Researcher: The starting design is a 90-residue minibinder, and its target is a bifunctional inhibitor/plant lipid transfer protein/seed storage helical domain-containing protein from Solanoideae.

Target sequence: MAKILLTLFALTLILGQTNGAISCENDIFHLVRPCGAFVLSGDAKPFDECCVGLQSVAKMAAASQSDRKDICECIKYFEAFGFVKYEKAKQLPDLCHFTNFMPIEPNPDCS

Starting binder: SLEEIERATKHARVLRMLRLLAGMLEGEAHKALKKLRRRVKKAIEENPGAPGEEMLEMLKKITEEVKAEYPGVDPITFERAVEAMERLLL

Computed backbone of the complex, before any changes:
């Protein structure tokens, strides 16, 4: 029972929790929000929580091309508000040790 | 009208932007942006027909008031909010 509930977040998305779609606010924003201070400012390093969240998102993107696209569209949506500094966001794959899963640029193509 | 729909869409985007921006921050910065969003929402509700430039000036004034209430919050927080509001309203 607990194992099924534990996987509900990750694997019911595959079953299609009615379809398997990623919830932008509940799934992605929660994981990446700790990166806010780094991408908004001149801080030299992101918080550990930012890196842990991004590593989780990168694993989700690597496991499913459909999830990768959904993640890309979600982050694209957040970036469209104009408060993210792309020069800072480009540093995150190296600083947080994850494989990049989307273009880090204005209005990226998520296909 | 089309103009009324466009204006309402811009207002909704401003409020969502402030919610997301607040959610990316912690502590006093988070609290400051939540208060800012609440006051911005009230100004929009009281002045739904205001032209974008007029709305932006009202929201800048509100932002300065909230900034003054939170002197420990990094000013860049409010600067980013104003830049986003300007982009979304104009």

How does the binder sit?

Modeller: The structures and binding outcomes are all computed, not measured, and may be mistaken. Binder helix 1 lays M17, L20, L21 and M24 across a hydrophobic patch formed by target F29, L40, F78, F81 and F83. Helix 4 adds R80 and L88. Binder R19 and E26 form salt bridges with target E25 and R33, respectively.

Researcher: The first trial is R19E/G23D. Binder R19 pairs with target E25, and the G23 backbone hydrogen-bonds to target R33. Should this variant bind worse than the start?

Modeller: No, predicted binding is about the same, so the start stays. Binder E19 has no steady partner, while D23 rests against target F29. The salt bridge may be dispensable, or its loss offset.

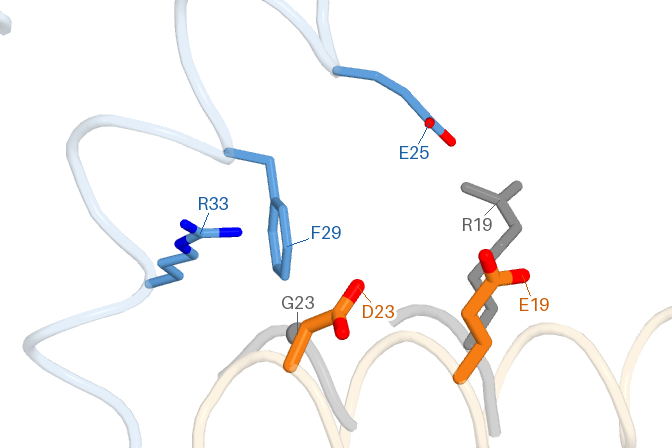
Binder G23D and R19E with target E25, F29 and R33, showing old side chains in gray, new ones in orange and target residues in blue. The close-ups each come from a single predicted structure, whose polar contacts are dashed; the text counts only contacts that most of the models share.

Researcher: Binder R16 touches target Y77 and F81, and M24 touches target F29, G36 and F83. Is R16Y/M24W a gain, a loss or neutral?

Modeller: A predicted loss. The binder cannot be placed reliably. The large rings may crowd the interface, but neither is tried alone.

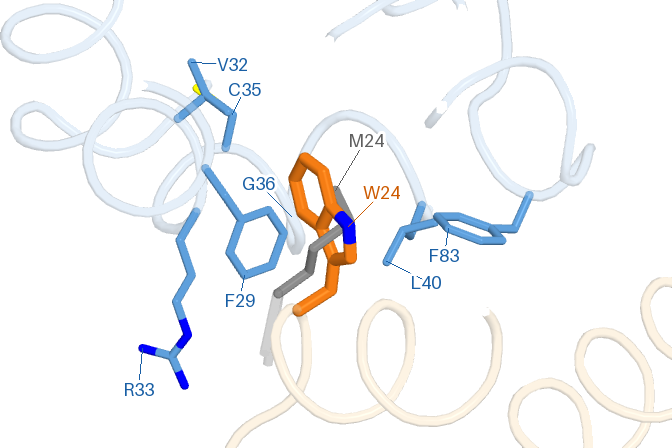
Binder M24W with target F29, G36 and F83.

Researcher: Binder R80 lies against target L40 and the similarly charged K85. Is R80V an improvement or a regression?

Modeller: A regression, as modelled, with no dependable bound structure. Valine removes the charge repulsion but may be too short to replace arginine's packing.

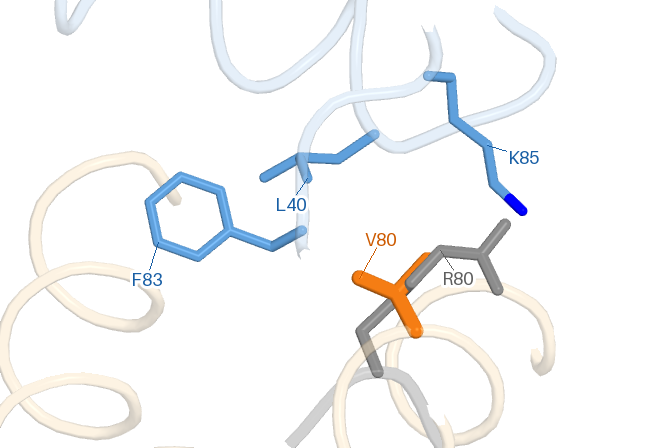
Binder R80V with target L40, F83 and K85.

Researcher: Binder R16 hydrogen-bonds to target Y77, and L21 touches target L40 and F83. Would binding suffer with R16K/L21M?

Modeller: No, it is predicted to improve greatly, making this the best design so far. Binder K16 keeps target Y77 and F81 and adds a salt bridge to E25, while M21 keeps leucine's partners. Binder L20, L25 and D74 gain contacts with target F83, L40 and S41, respectively. The new charge pair and methionine's flexibility may both help seat the binder, though their shares cannot be separated.

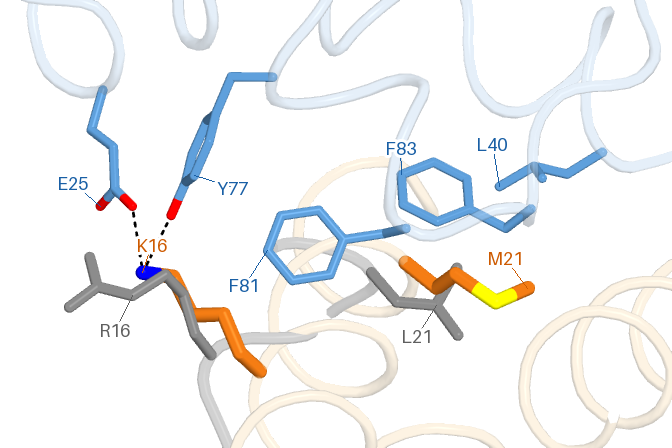
Binder R16K and L21M with target E25, L40, Y77, F81 and F83.

Researcher: In that design, binder R87 hydrogen-bonds to the backbone of target G82. Is binding lost with R87K?

Modeller: No, it is expected to be preserved, though the mutation is not kept. Binder K87 bonds to the backbone of target A80 instead, and binder R19 loses its salt bridge. Either long hydrogen-bond donor seems to suit this spot.

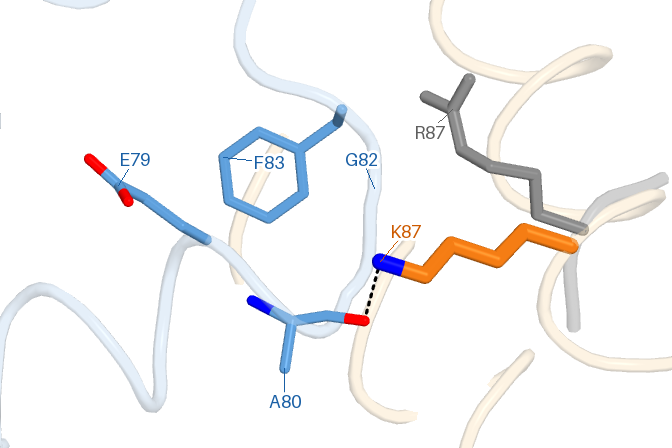
Binder R87K with target A80 and G82.

Researcher: Binder M24 now sits among target F29, R33, G36 and F83, while D74 contacts target S41 and G42, near the acidic D43. Is M24E/D74A better, worse or a tie?

Modeller: Far worse in the prediction, and the binder's placement is uncertain. Burying glutamate's charge among aromatic rings is a likely cost, though D74A may contribute.

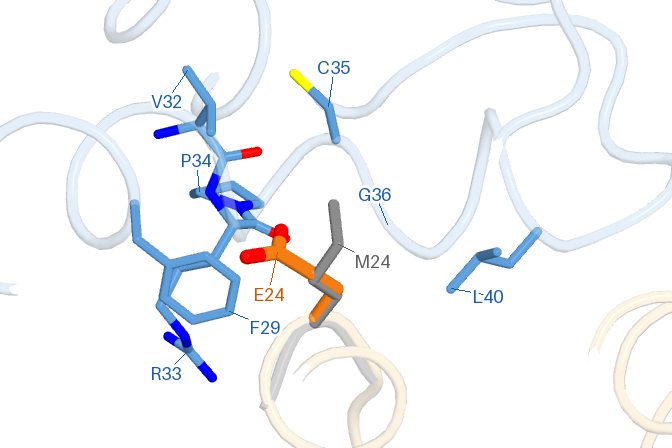
Binder M24E, overlaid on the earlier design's pose, with target F29, R33 and G36.

Researcher: Binder L20 touches target F29, F81 and F83, and R80 bonds to the backbone of target F83. Should L20M/R80F bind worse than the best design so far?

Modeller: Yes, it is predicted to be far worse. Binder M20 trades target F29 for F78, and F80 touches target L40 and K85 without the backbone bond. Binder R19 and T77 also lose polar contacts. Both replacements are hydrophobic, so their shape may be the problem.

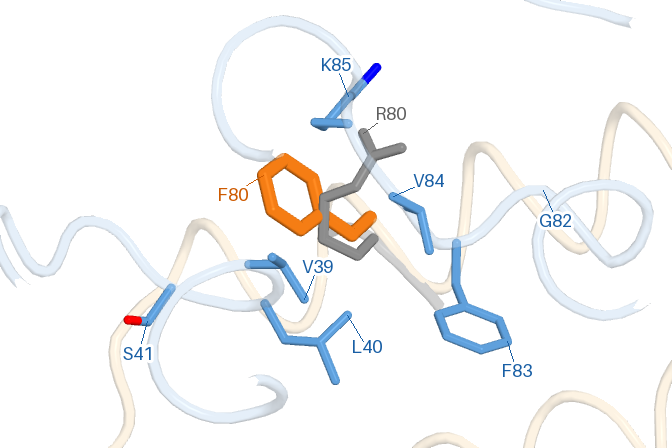
Binder R80F with target L40, F83 and K85.

Researcher: Binder R13 bonds to the backbone of target A80, and D74 to that of target G42. How would you label R13V/D74Y: gain, loss or neutral?

Modeller: Neutral, as computed, so it is set aside. Binder V13 meets target A10, L13, I14 and F81, and binder T9 and A12 also reach that N-terminal stretch. Binder Y74 only grazes the target loop, and T77 loses its backbone bond. Extra contacts need not mean stronger predicted binding.

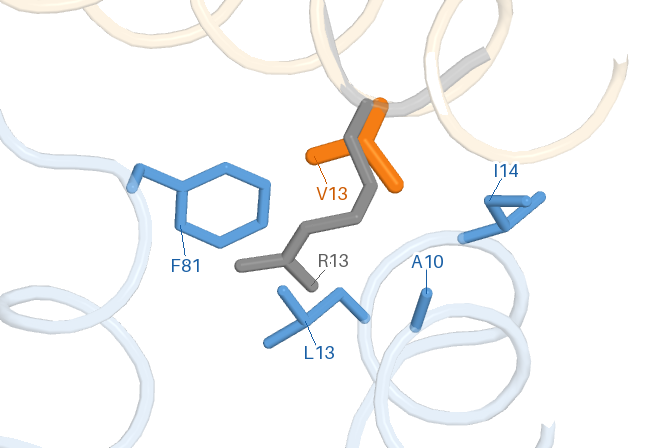
Binder R13V, with the old binder overlaid on the new pose, beside target A10, L13, I14 and F81.

Researcher: Binder L20 and M24 both touch target F29 and F83. Does L20H/M24N improve binding or set it back?

Modeller: It is a large predicted setback, with no trustworthy pose. Polar side chains probably pay to shed water here and get little back from the phenylalanines.

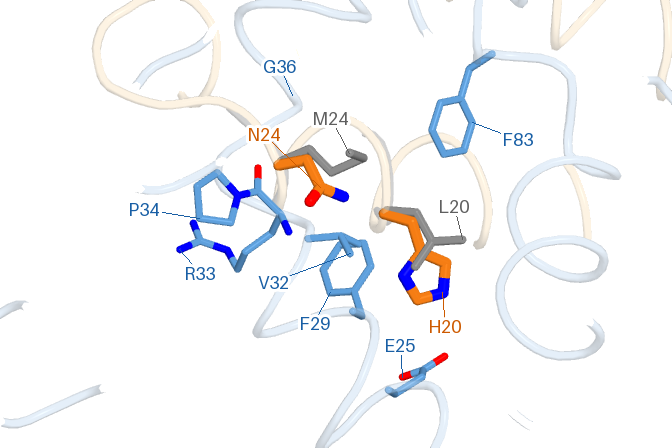
Binder M24N and L20H, overlaid on the earlier design's pose, with target F29, R33 and F83.

Researcher: R19N/M24I changes that same methionine and the arginine paired with target E25. Would binding suffer?

Modeller: Yes, severely, by the prediction. Binder N19 has no stable contact, and D74 comes away from the target loop. Yet I24 keeps methionine's partners and adds target L40. Its branching might shift the binder, but the contacts do not settle the cause.

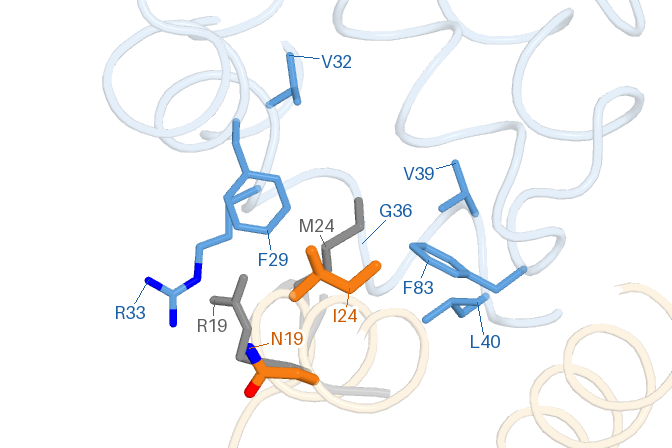
Binder M24I and R19N with target F29, R33, L40 and F83.

Researcher: Binder R80 still touches target L40 and K85 and bonds to the F83 backbone. Is binding lost with R80I?

Modeller: No, a gain is predicted, and this becomes the best design so far. Binder I80 nestles against all three residues, although T77 loses a backbone-to-backbone bond with target L40. Isoleucine probably relieves repulsion from target K85 while filling more space than valine, which was tried on the starting design.

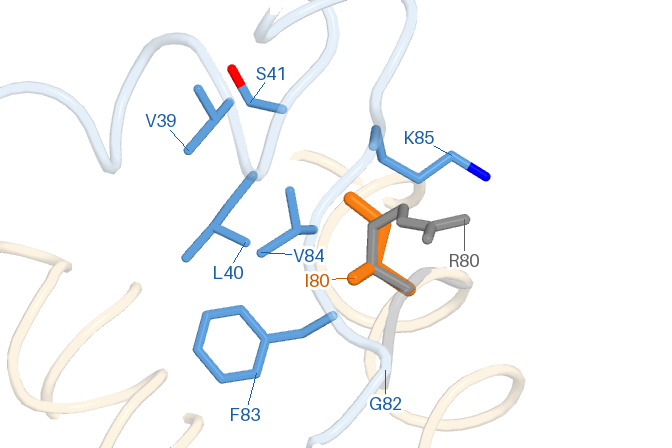
Binder R80I with target L40, F83 and K85.

Researcher: Binder D74 contacts target S41 and G42, and L88 leans on target F81. Would you tag D74T/L88W as better, worse or a tie?

Modeller: Worse, by a wide predicted margin. No reliable arrangement emerges. Tryptophan may be too bulky beside target F81, but the threonine could also matter.

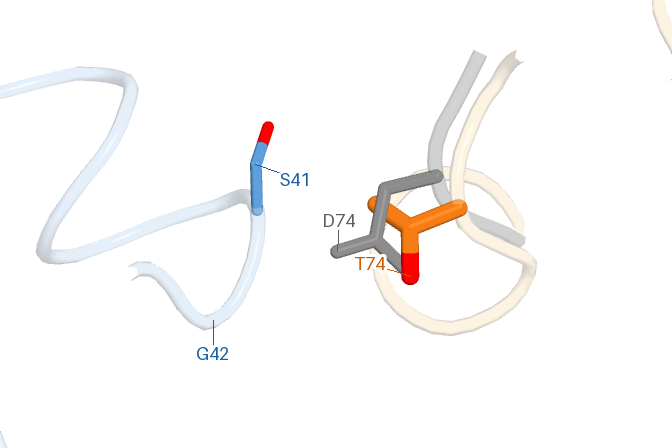
Binder D74T with target S41 and G42.

Researcher: Binder A84 sits against target G82 and F83. Should A84R weaken binding?

Modeller: Yes, predicted binding falls sharply, and the complex is poorly defined. Alanine lies close to the target loop, where there is probably no room for arginine.

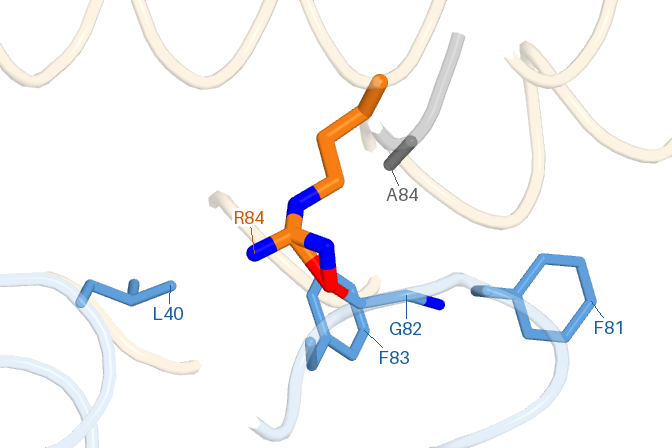
Binder A84R with target F81, G82 and F83.

Researcher: Binder T77 still has a hydrogen bond to the backbone of target L40, and L88 touches target F81. Is T77Y/L88I a gain, a loss or neutral?

Modeller: A large computed loss, without a clear pose. A ring in place of the small threonine may disrupt a close fit, as might the altered branching at binder position 88.

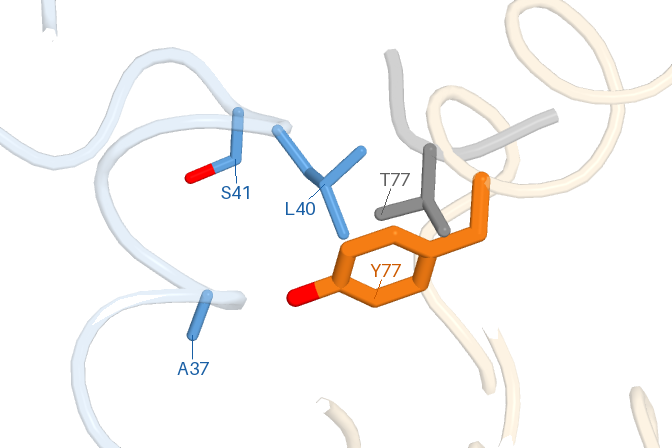
Binder T77Y with target A37, L40 and S41.

Researcher: Binder L25 touches target L40, and E83 forms a salt bridge with target K85. Is L25F/E83K an improvement or a regression?

Modeller: A major predicted regression, with contacts too uncertain to read. Lysine would face a like charge, and phenylalanine may crowd target L40. Either could be responsible.

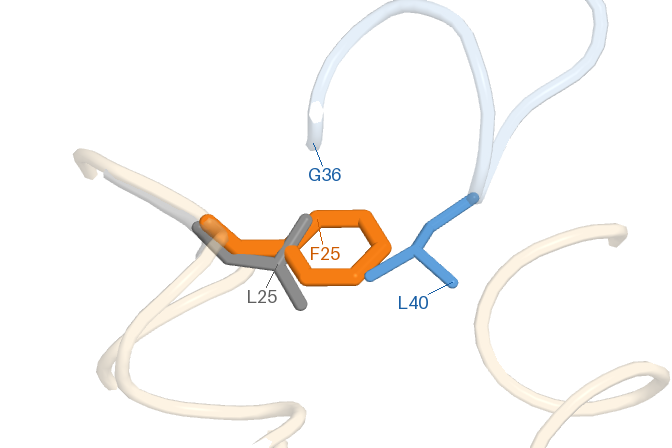
Binder L25F, overlaid on the earlier design's pose, with target G36 and L40.

Researcher: Binder I80 covers target L40, F83 and K85, while L88 meets target F81. Would I80V/L88N hurt binding?

Modeller: Yes, binding is expected to suffer. Binder V80 and M24 both lose target L40, though T77 regains its backbone bond there. Binder N88 bonds to the backbone of target F81 in place of packing. Reduced hydrophobic coverage is a plausible cause, consistent with R80V.

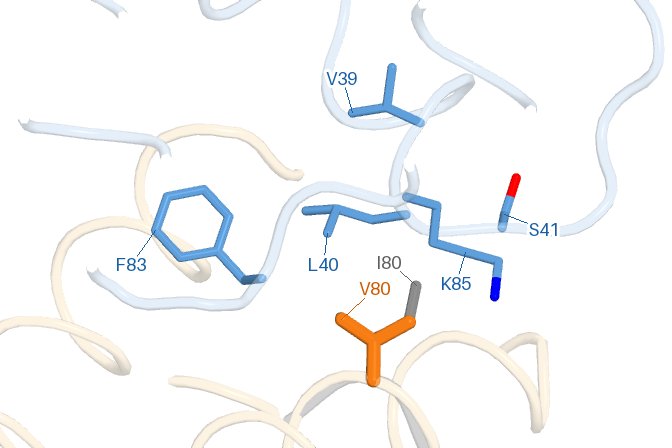
Binder I80V with target L40, F83 and K85.

Researcher: Binder R19 pairs with target E25, and D74 touches target S41 and G42 near D43. Is binding lost with R19E/D74N?

Modeller: No, predicted binding improves, and both mutations carry forward. Binder N74 and T77 hydrogen-bond to target S41. However, binder E19 sits near the like-charged target E25, R13 loses its backbone bond, and M17 leaves target F83. Removing a negative charge near target D43 may outweigh those costs, but D74N is not tried alone.

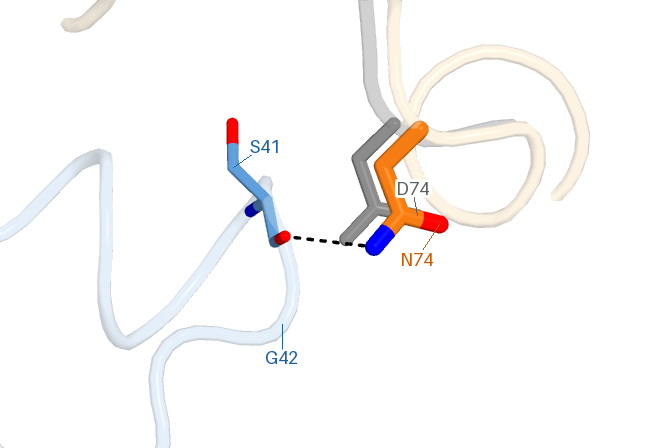
Binder D74N with target S41 and G42.

Researcher: Binder R13 now rests on target F81, and I76 on target S41. Is R13I/I76E better, worse or a tie?

Modeller: Worse, as modelled. Binder I13 keeps target F81, and M17 regains target F83. Binder E76 pairs with target K85 while binder E83 loses that partner, so the variant may give up packing merely to move a salt bridge.

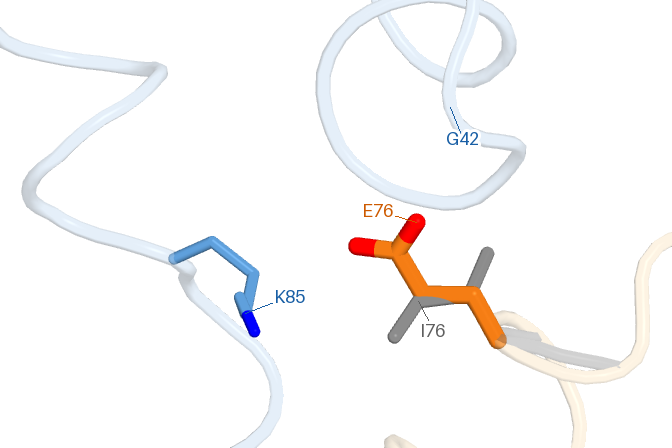
Binder I76E, with the old binder overlaid on the new pose, beside target G42 and K85.

Researcher: Which design ranks best overall?

Modeller: The one carrying R16K/R19E/L21M/D74N/R80I, which is predicted to bind far better than the start and has a confidently modelled interface.

Final binder: SLEEIERATKHARVLKMLELMAGMLEGEAHKALKKLRRRVKKAIEENPGAPGEEMLEMLKKITEEVKAEYPGVNPITFEIAVEAMERLLL

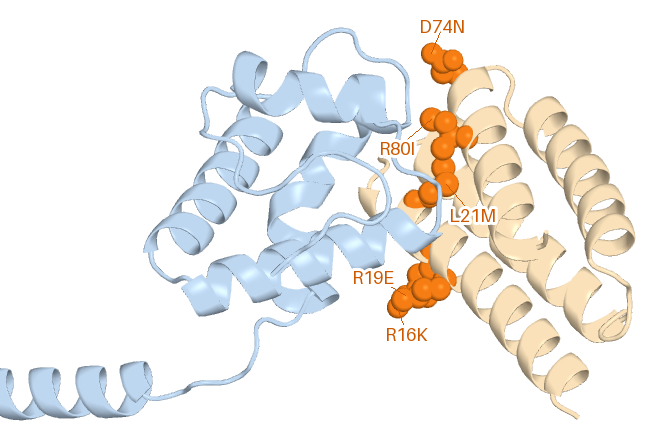
The whole final complex, with the target in pale blue, the binder in pale orange and side chains that differ from the start as orange spheres.

Researcher: What does this target want from a binder?

Modeller: The predictions favor well-fitted, nonaromatic hydrophobic side chains over target F29, L40, F81 and F83, supplied by binder L20, M21, M24, L25, I80 and L88. Single mutations give the clearest evidence: binder position 80 prefers isoleucine to arginine, while valine falls short, and position 84 prefers small alanine to arginine.

Around that patch, they favor designs with binder K16 pairing with target E25, binder E83 with target K85, and compact, neutral N74 and T77 hydrogen-bonding around target S41. Binder position 87 accepts arginine or lysine, and position 19 need not form a salt bridge.

They argue against polar residues at binder positions 20 and 24, against replacing M24 or L88, and against large rings at 24, 25, 77, 80 or 88. Those warnings come from paired mutations, so each position's share remains uncertain.